This site on a tRNA 5-hydroxyuridine methyltransferase from Negativicutes asks a binder to match a surface of mixed charge. Lysines and arginines crowd one region, acidic residues lie nearby, and only scattered nonpolar side chains offer places to pack. The binder is a helical miniprotein of 93 residues. All structures and effects on binding described here are computed, and none is measured.

Target sequence: MTDTSDTSEFAALLREMEAYAAEHHVPIITENGRKVFLSVIRELRPHRVLEIGTAIGYSALLLAANGAEDARVTTLELSEERAALARSFIARSPYADRIELLQGDAGELLTELAGKYDFVFIDAAKGQYVDYFEKVQPLLTEDATIVADNVLFRGYVMGTEKAPRRYRTIVKRLRQYIELTSHAAGYKTEIFARGDGLAVSRRHAAHPEDER

Starting binder sequence: MTDREEEKKELLEYKKKYSKEELEKLRSDLYEYGEKVKEIKKKFKEEGGSEEEELKAYREVYKKFSNQPEDIFEFAESDLYGEFISVLSEVIN

This is the structural model for those sequences.
């Protein structure tokens, strides 16, 4: 029997955030994508998480709650309004002291951050995923995992459906991301087709003195 | 299916989730954003610059509309902005 009695108050908070997102049309990870996302987090139990795209803080709370016991989350949000709302929700959680929200443009913030992260979640600015992947490289531990949400973008990226002309650039850039991560040295990348697609890129270091 | 028909199909999914008033606000915000995107595109075409710099300029404008869905505003960054607004107007009614 699974004990899921991490406070009933926290579960109620998450349900309130889900209701808020539905009512106010804030994108949060879908139920199907959430299952894959949580499976990856619980397998890895990350200690130092970097998230690009806080929105209202839903995934930041999931990352804190399901990471290592000492997990700390740094989350980046462009919108001042959404950042303020996320701070309010996070402050009502048992994880407030473990989540740091930085408001600003992720492309700039990533060049200013220090530290080493063993888990990165990319969930904003689909046209920038390659840039974000490249900029996080100096911020990673040797065994870090990078997860990017929405990489299949309504099926247009790897499916047979022709993308509308207005999405041509975004689809091209997401295809470039998949190509990059599928061939990046030292990474093994899997793409999970649940929801709008999750790309999970697991970094592995070849040890120079590998022993038999 | 034509580009317009596919665009309308997508926007009809929004109608299932959004009230008429919310769609009208979205259209108004999207029009304002699209006009600024048009100015930015003209500037970068005439003066040059990297695609990264251009996308950053769009994000600066988008900050004023951060209560709106980001993906629909990425949508409006296309050269087909005016046609999109026309289809959105049809969907609202």
């Amino acid at each position: 029997m699974t004990d899921t009695s991490d406070t009933s108050e926290f579960a109620a908070l998450l349900r309130e955030m889900e209701a808020y997102a539905a009512e106010h049309h804030v994108p949060i990870i879908t139920e199907n994508g959430r299952k894959v996302f949580l499976s990856v987090i619980r397998e890895l139990r990350p200690h130092r998480v970097l998230e690009i795209g806080t929105a209202i803080g839903y995934s930041a709370l999931l990352l804190a709650a399901n990471g290592a016991e000492d997990a700390r989350v740094t989350t980046l949000e462009l919108s001042e309004e959404r950042a303020a709302l996320a701070r309010s929700f996070i402050a009502r959680s048992p994880y407030a002291d473990r989540i740091e929200l930085l408001q600003g443009d992720a492309g700039e913030l990533l060049t200013e951050l220090a530290g080493k992260y063993d888990f990165v979640f990319i969930d904003a600015a689909k046209g920038q995923y390659v840039d974000y992947f490249e900029k996080v490289q100096p911020l990673l531990t040797e065994d870090a995992t990078i997860v990017a949400d929405n990489v299949l973008f309504r099926g247009y990226v790897m499916g047979t459906e022709k993308a509308p002309r207005r999405y041509r650039t975004i689809v091209k850039r997401l295809r470039q991301y998949i190509e990059l991560t599928s061939h990046a040295a030292g990474y093994k990348t899997e793409i999970f087709a649940r929801g709008d697609g999750l790309a999970v890129s697991r970094r592995h270091a070849a040890h120079p003195e590998d022993e038999r | 299916m034509t580009d317009r028909e596919e665009e309308k199909k997508e926007l009809l999914e929004y109608k299932k989730k959004y009230s008429k008033e919310e769609l009208e606000k979205l259209r108004s915000d999207l029009y304002e954003y699209g006009e600024k995107v048009k100015e930015i595109k003209k500037k970068f075409k005439e003066e040059g610059g990297s695609e990264e710099e251009e996308l950053k300029a769009y994000r600066e404008v988008y900050k004023k509309f951060s209560n709106q869905p980001e993906d629909i505003f990425e949508f409006a960054e296309s050269d087909l902005y005016g046609e999109f607004i026309s289809v959105l107007s049809e969907v609202i009614n």

## Design 1

With E52→K and S66→P, the binder ranks far higher than the start. E52 sits near the like charge of target D131, whereas K52 forms a salt bridge with target E134. In a binder loop, P66 keeps serine's contact with target S79 and adds L78. Binder D71 also replaces E74 as the salt-bridge partner of target K126. Better charge matching and loop packing may both contribute, and this design becomes the current lead.

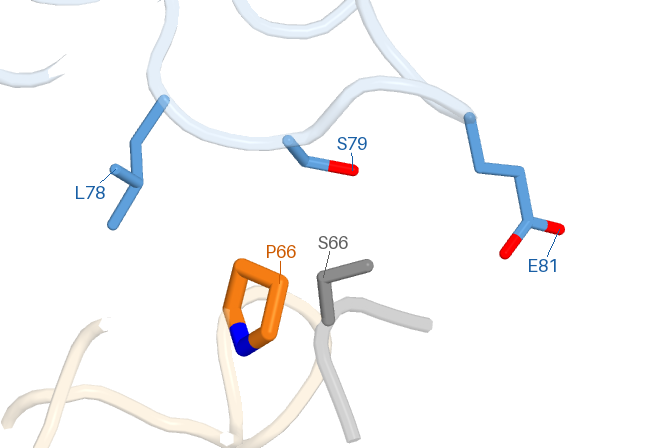
S66→P beside target L78, S79 and E81, with the old side chain gray, the new one orange and target residues blue. Throughout, dashed lines are the polar contacts of just the one model drawn; the text follows the consensus of the predictions, so the two can differ.

## Design 2

Combining D3→S and D71→Y ranks far lower than the current lead. In helix 1, S3 holds target R165 by a hydrogen bond instead of a salt bridge. In helix 4, Y71 rests against target Y167 and gives up the bridge to K126. Removing acids from this basic region is the likely cost.

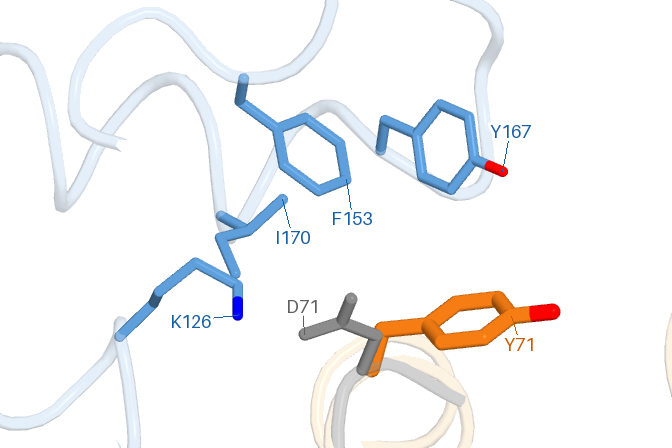
D71→Y among target K126, F153, Y167 and I170.

## Design 3

The helix 3 changes K52→R and L55→V lower the ranking. R52 pairs with target D131 as well as E134, and V55 still meets target R173. However, binder K56 approaches the like-charged target K135, and binder D71 loses its bridge to K126, which may outweigh the added pairing.

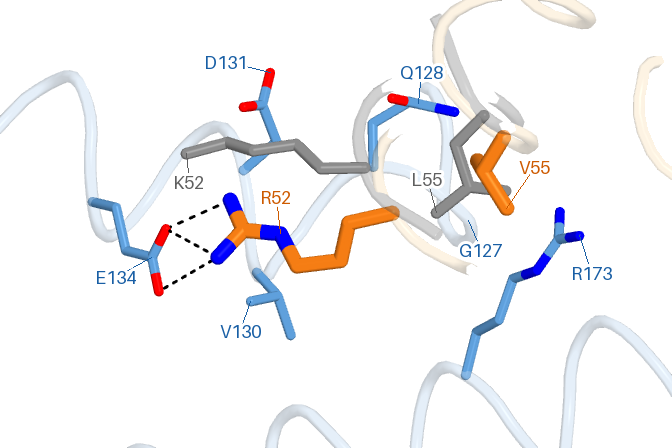
L55→V and K52→R near target Q128, D131, E134 and R173.

## Design 4

A design carrying E51→H and Y58→W ranks far lower. The original helix 3 residues only graze target Q176 and R173, respectively. The altered binder cannot be placed reliably on the target, so contacts offer no explanation.

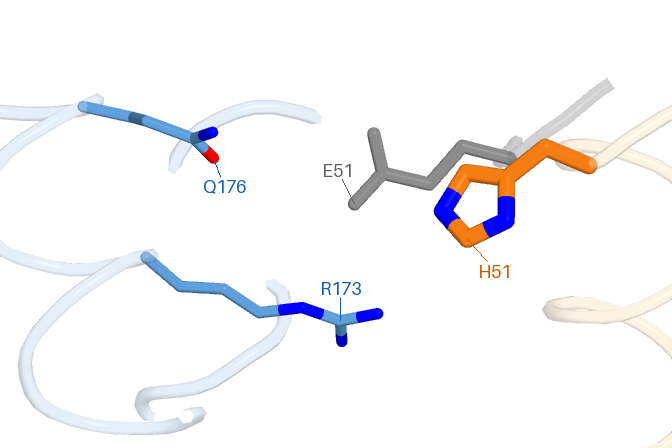
E51→H with target R173 and Q176.

## Design 5

On its own, E70→V ranks lower. Valine preserves the packing of this helix 4 position against target A125 but cannot make glutamate's hydrogen bond to the A125 backbone, which probably accounts for the drop.

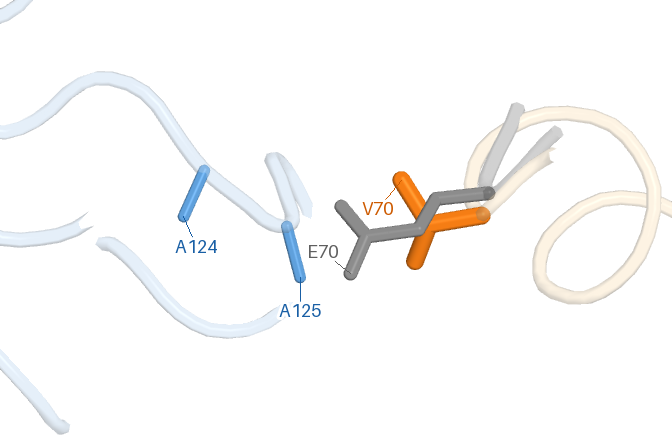
E70→V beside target A124 and A125.

## Design 6

Together, D3→A, K17→R and L55→E rank far lower. In the current lead, D3 pairs with target R165, K17 contacts target H25, and L55 lies against target R173. The new complex is too uncertain to show what becomes of these contacts, and no single change can be blamed.

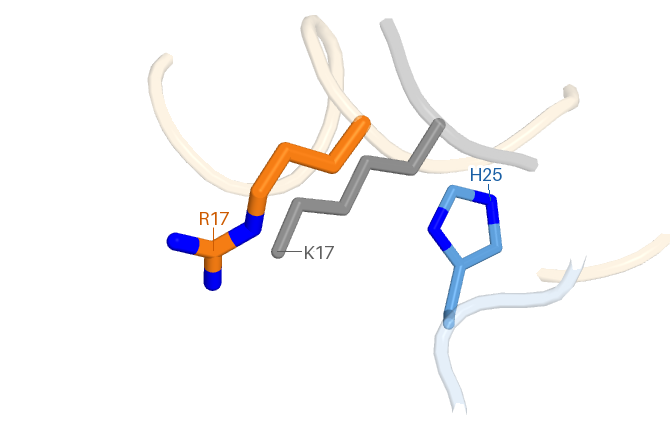
K17→R with target H25.

## Design 7

The ranking is far lower with E6→Q, K63→V and N67→W. Binder position 6, previously at the fringe, now reaches target P164 and the K162 backbone. V63 retains target L78 but loses lysine's contact with D105 and salt bridge to E108. W67 gives up hydrogen bonds to target S79 and E81 and merely brushes H25. The whole binder shifts, suggesting that the lost polar contacts help position it.

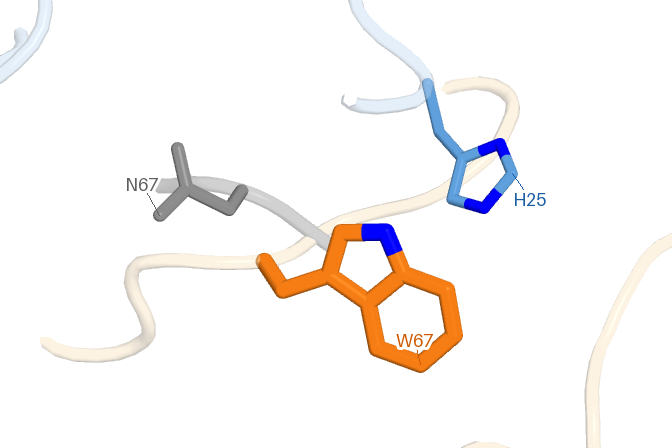
N67→W near target H25, with the old binder laid onto the new pose.

## Design 8

Made alone, D71→Y ranks lower. Tyrosine again trades the salt bridge with target K126 for packing on Y167, and binder E10 loses its bridge to target R154. An aromatic ring appears to be a poor substitute for negative charge here. The steeper fall in design 2 suggests that D3→S adds a cost there.

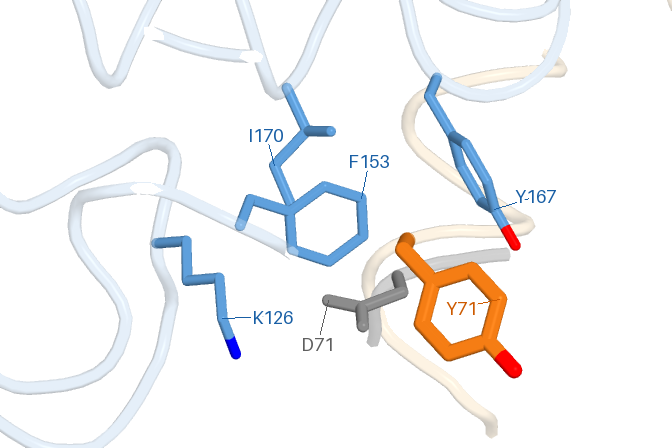
D71→Y with target K126, F153, Y167 and I170.

## Design 9

E70→F places the design far lower. Phenylalanine finds no stable partner, losing both the hydrogen bond and the packing at target A125. Valine's milder penalty fits its retention of that packing.

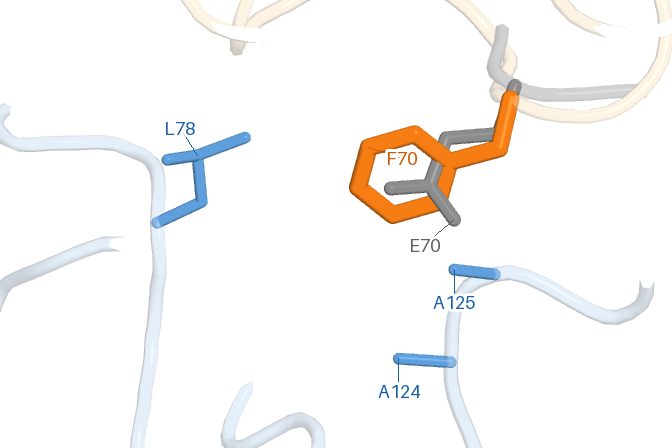
E70→F near target L78, A124 and A125.

## Design 10

The pair E6→D and L55→Y ranks lower. D6 settles against target P164, which E6 only skims. Y55 keeps target R173 and adds hydrogen bonds to Q128 and the G127 backbone. Meanwhile, binder K52 loses its salt bridge with target E134, so accommodating the larger ring may disturb helix 3.

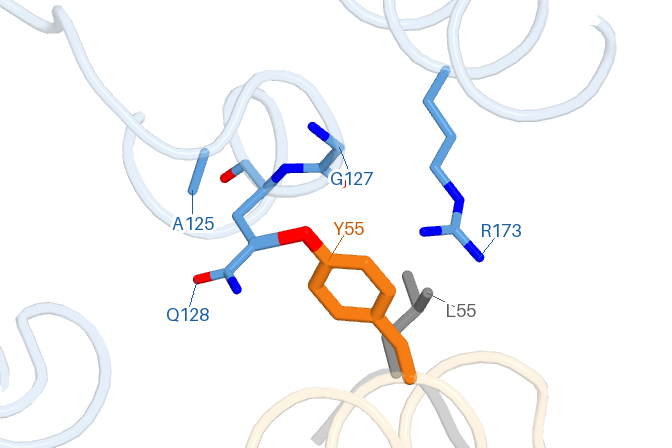
L55→Y among target A125, G127, Q128 and R173.

## Design 11

With E7→L, E74→D and F75→D, the design ranks lower. Positions 7 and 75 still touch target R166, and D75 adds a hydrogen bond to the Y167 backbone. The shorter D74 keeps target I170 but no longer bonds to the G127 backbone. Binder E70 gains target K126, while binder D3 and Y62 lose target R165 and L78, respectively. These scattered losses plausibly exceed the gains.

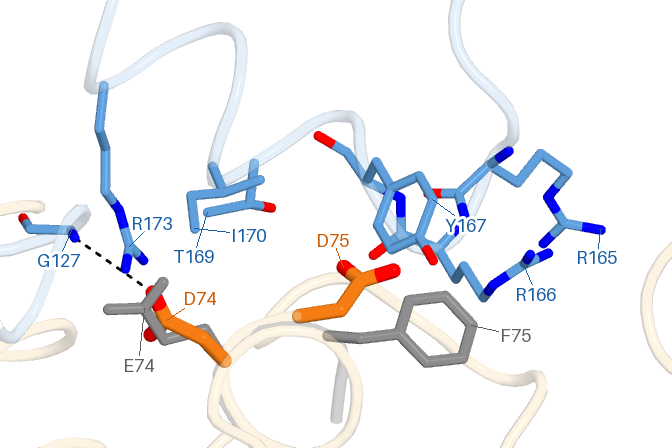
E74→D and F75→D near target G127, R166, Y167 and I170.

## Design 12

The single change Y62→L ranks far lower. Tyrosine extends from helix 3 to target L78, whereas leucine makes no consistent contact. The ring's reach and broad face seem to matter more than hydrophobicity alone.

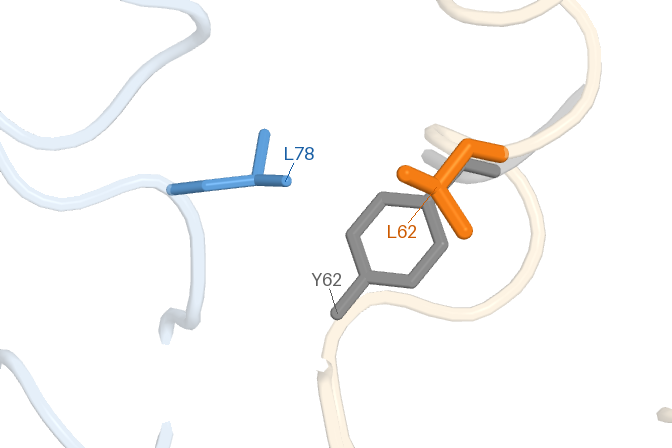
Y62→L beside target L78.

## Design 13

L55→F gives a lower ranking. Both side chains lie against target R173, so the contacts do not explain the difference.

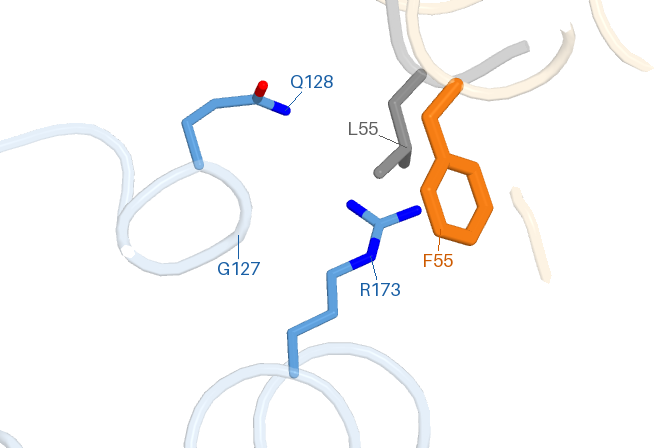
L55→F with target G127, Q128 and R173.

## Design 14

Taken together, K17→I, Y18→F and P66→A rank about level with the current lead. I17 keeps target H25 and adds H24, while F18 loses its hold on H25. A66 retains target L78, drops S79 and makes a backbone hydrogen bond to R82. Gains and losses may cancel, and the changes are not carried forward.

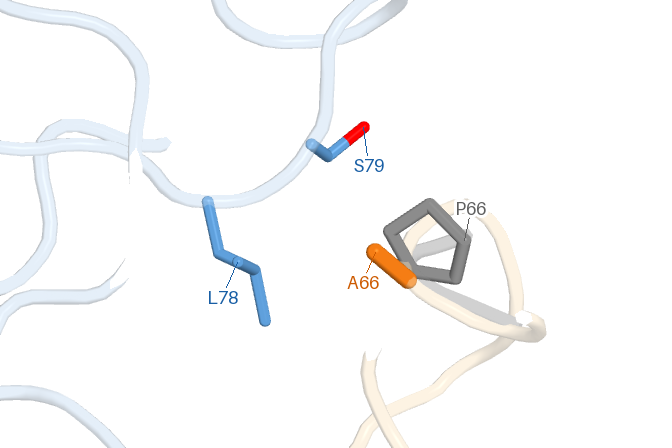
P66→A beside target L78 and S79.

## Design 15

The combination of K17→I, D71→E and F75→A ranks higher and becomes the current lead. I17 preserves lysine's packing and backbone hydrogen bond with target H25. E71 keeps target K126 and adds a salt bridge to R154, packing on F153 and a hydrogen bond to Y167. A75 touches target Y167, whereas F75 lies on R166. The smaller residue may let helix 4 settle more closely, though this design isolates none of the changes.

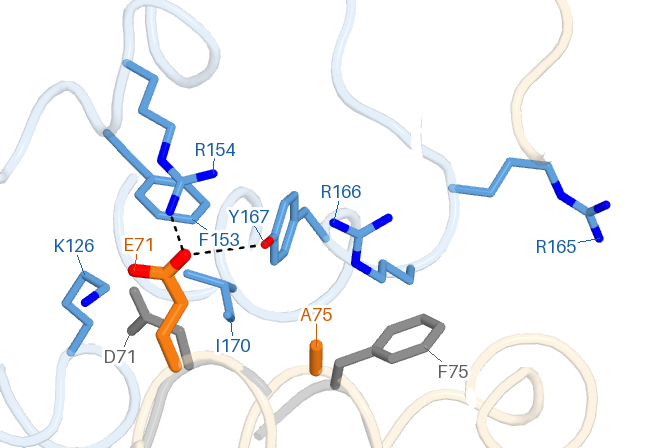
D71→E and F75→A among target K126, F153, R154, R166 and Y167.

## Design 16

The reversal E71→D ranks higher and takes over as the current lead. Aspartate retains the bridges to target K126 and R154 and the contact with F153, losing only the hydrogen bond to Y167. A shorter, less flexible acid may make the same pairings at a smaller entropic cost. The gain in design 15 therefore seems to come from K17→I, F75→A or both.

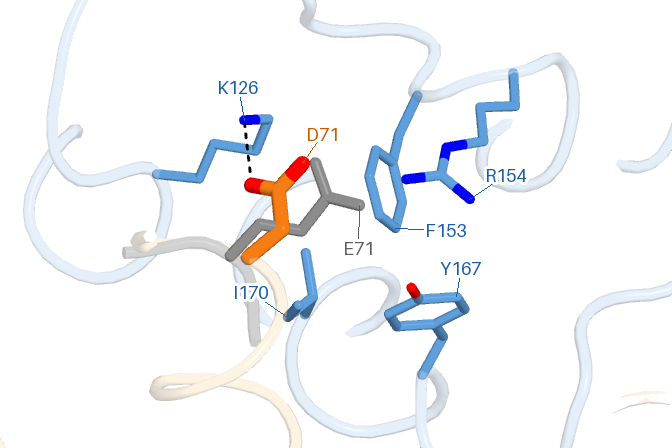
E71→D among target K126, F153, R154 and Y167.

## Design 17

With E74→G, the design ranks far lower. E74 packs against target A125, K126 and I170 and hydrogen-bonds to the backbone of K126 and G127. Glycine leaves only glancing contact with target R166 and T169. It probably removes an anchor and may also loosen helix 4.

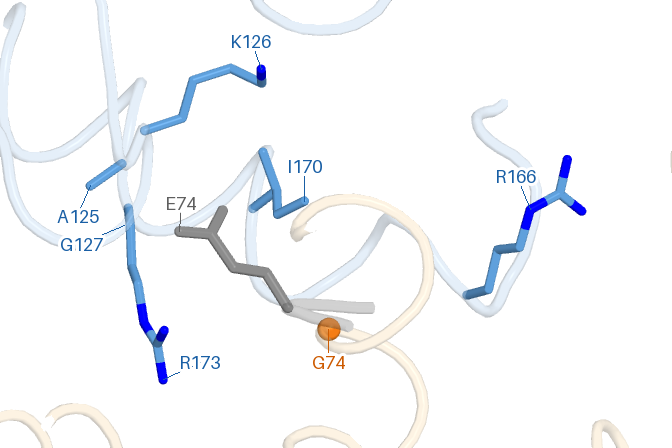
E74→G near target A125, K126, G127 and I170.

## The best design

Design 16 is the best overall and ranks far higher than the start, from which it differs by K17→I, E52→K, S66→P and F75→A. Its interface is predicted with confidence.

Final binder sequence: MTDREEEKKELLEYKKIYSKEELEKLRSDLYEYGEKVKEIKKKFKEEGGSEKEELKAYREVYKKFPNQPEDIFEAAESDLYGEFISVLSEVIN

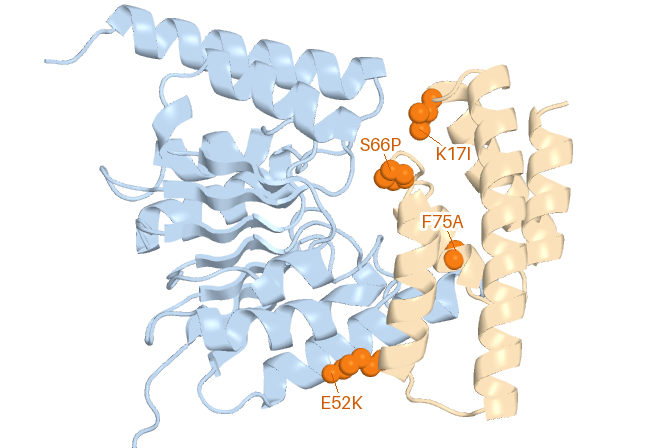
The whole final complex, with the target pale blue, the binder pale orange and side chains that differ from the start as orange spheres.

## What the target favors

The predictions favor acids on binder helix 4: glutamates at 70 and 74 to reach the target backbone from A125 to G127, and aspartate at 71 to pair with target K126 and R154. On helix 1, D3 and E10 extend this charge matching to target R165, R154 and R166. On helix 3, tyrosine at 62 suits target L78, and leucine at 55 suits target R173.

Lysine at binder position 52, proline at 66, isoleucine at 17 and alanine at 75 also belong to the best predicted interface, although their support comes from combined changes. The same caution applies to keeping binder K63 opposite target E108, and binder N67 beside target S79 and E81.

The predictions disfavor replacing the helix 4 acids with uncharged residues, exchanging the ring at 62 for leucine, or placing an aromatic residue at 55. Extra contacts tend to bring no predicted benefit when they come at the expense of existing salt bridges and backbone hydrogen bonds.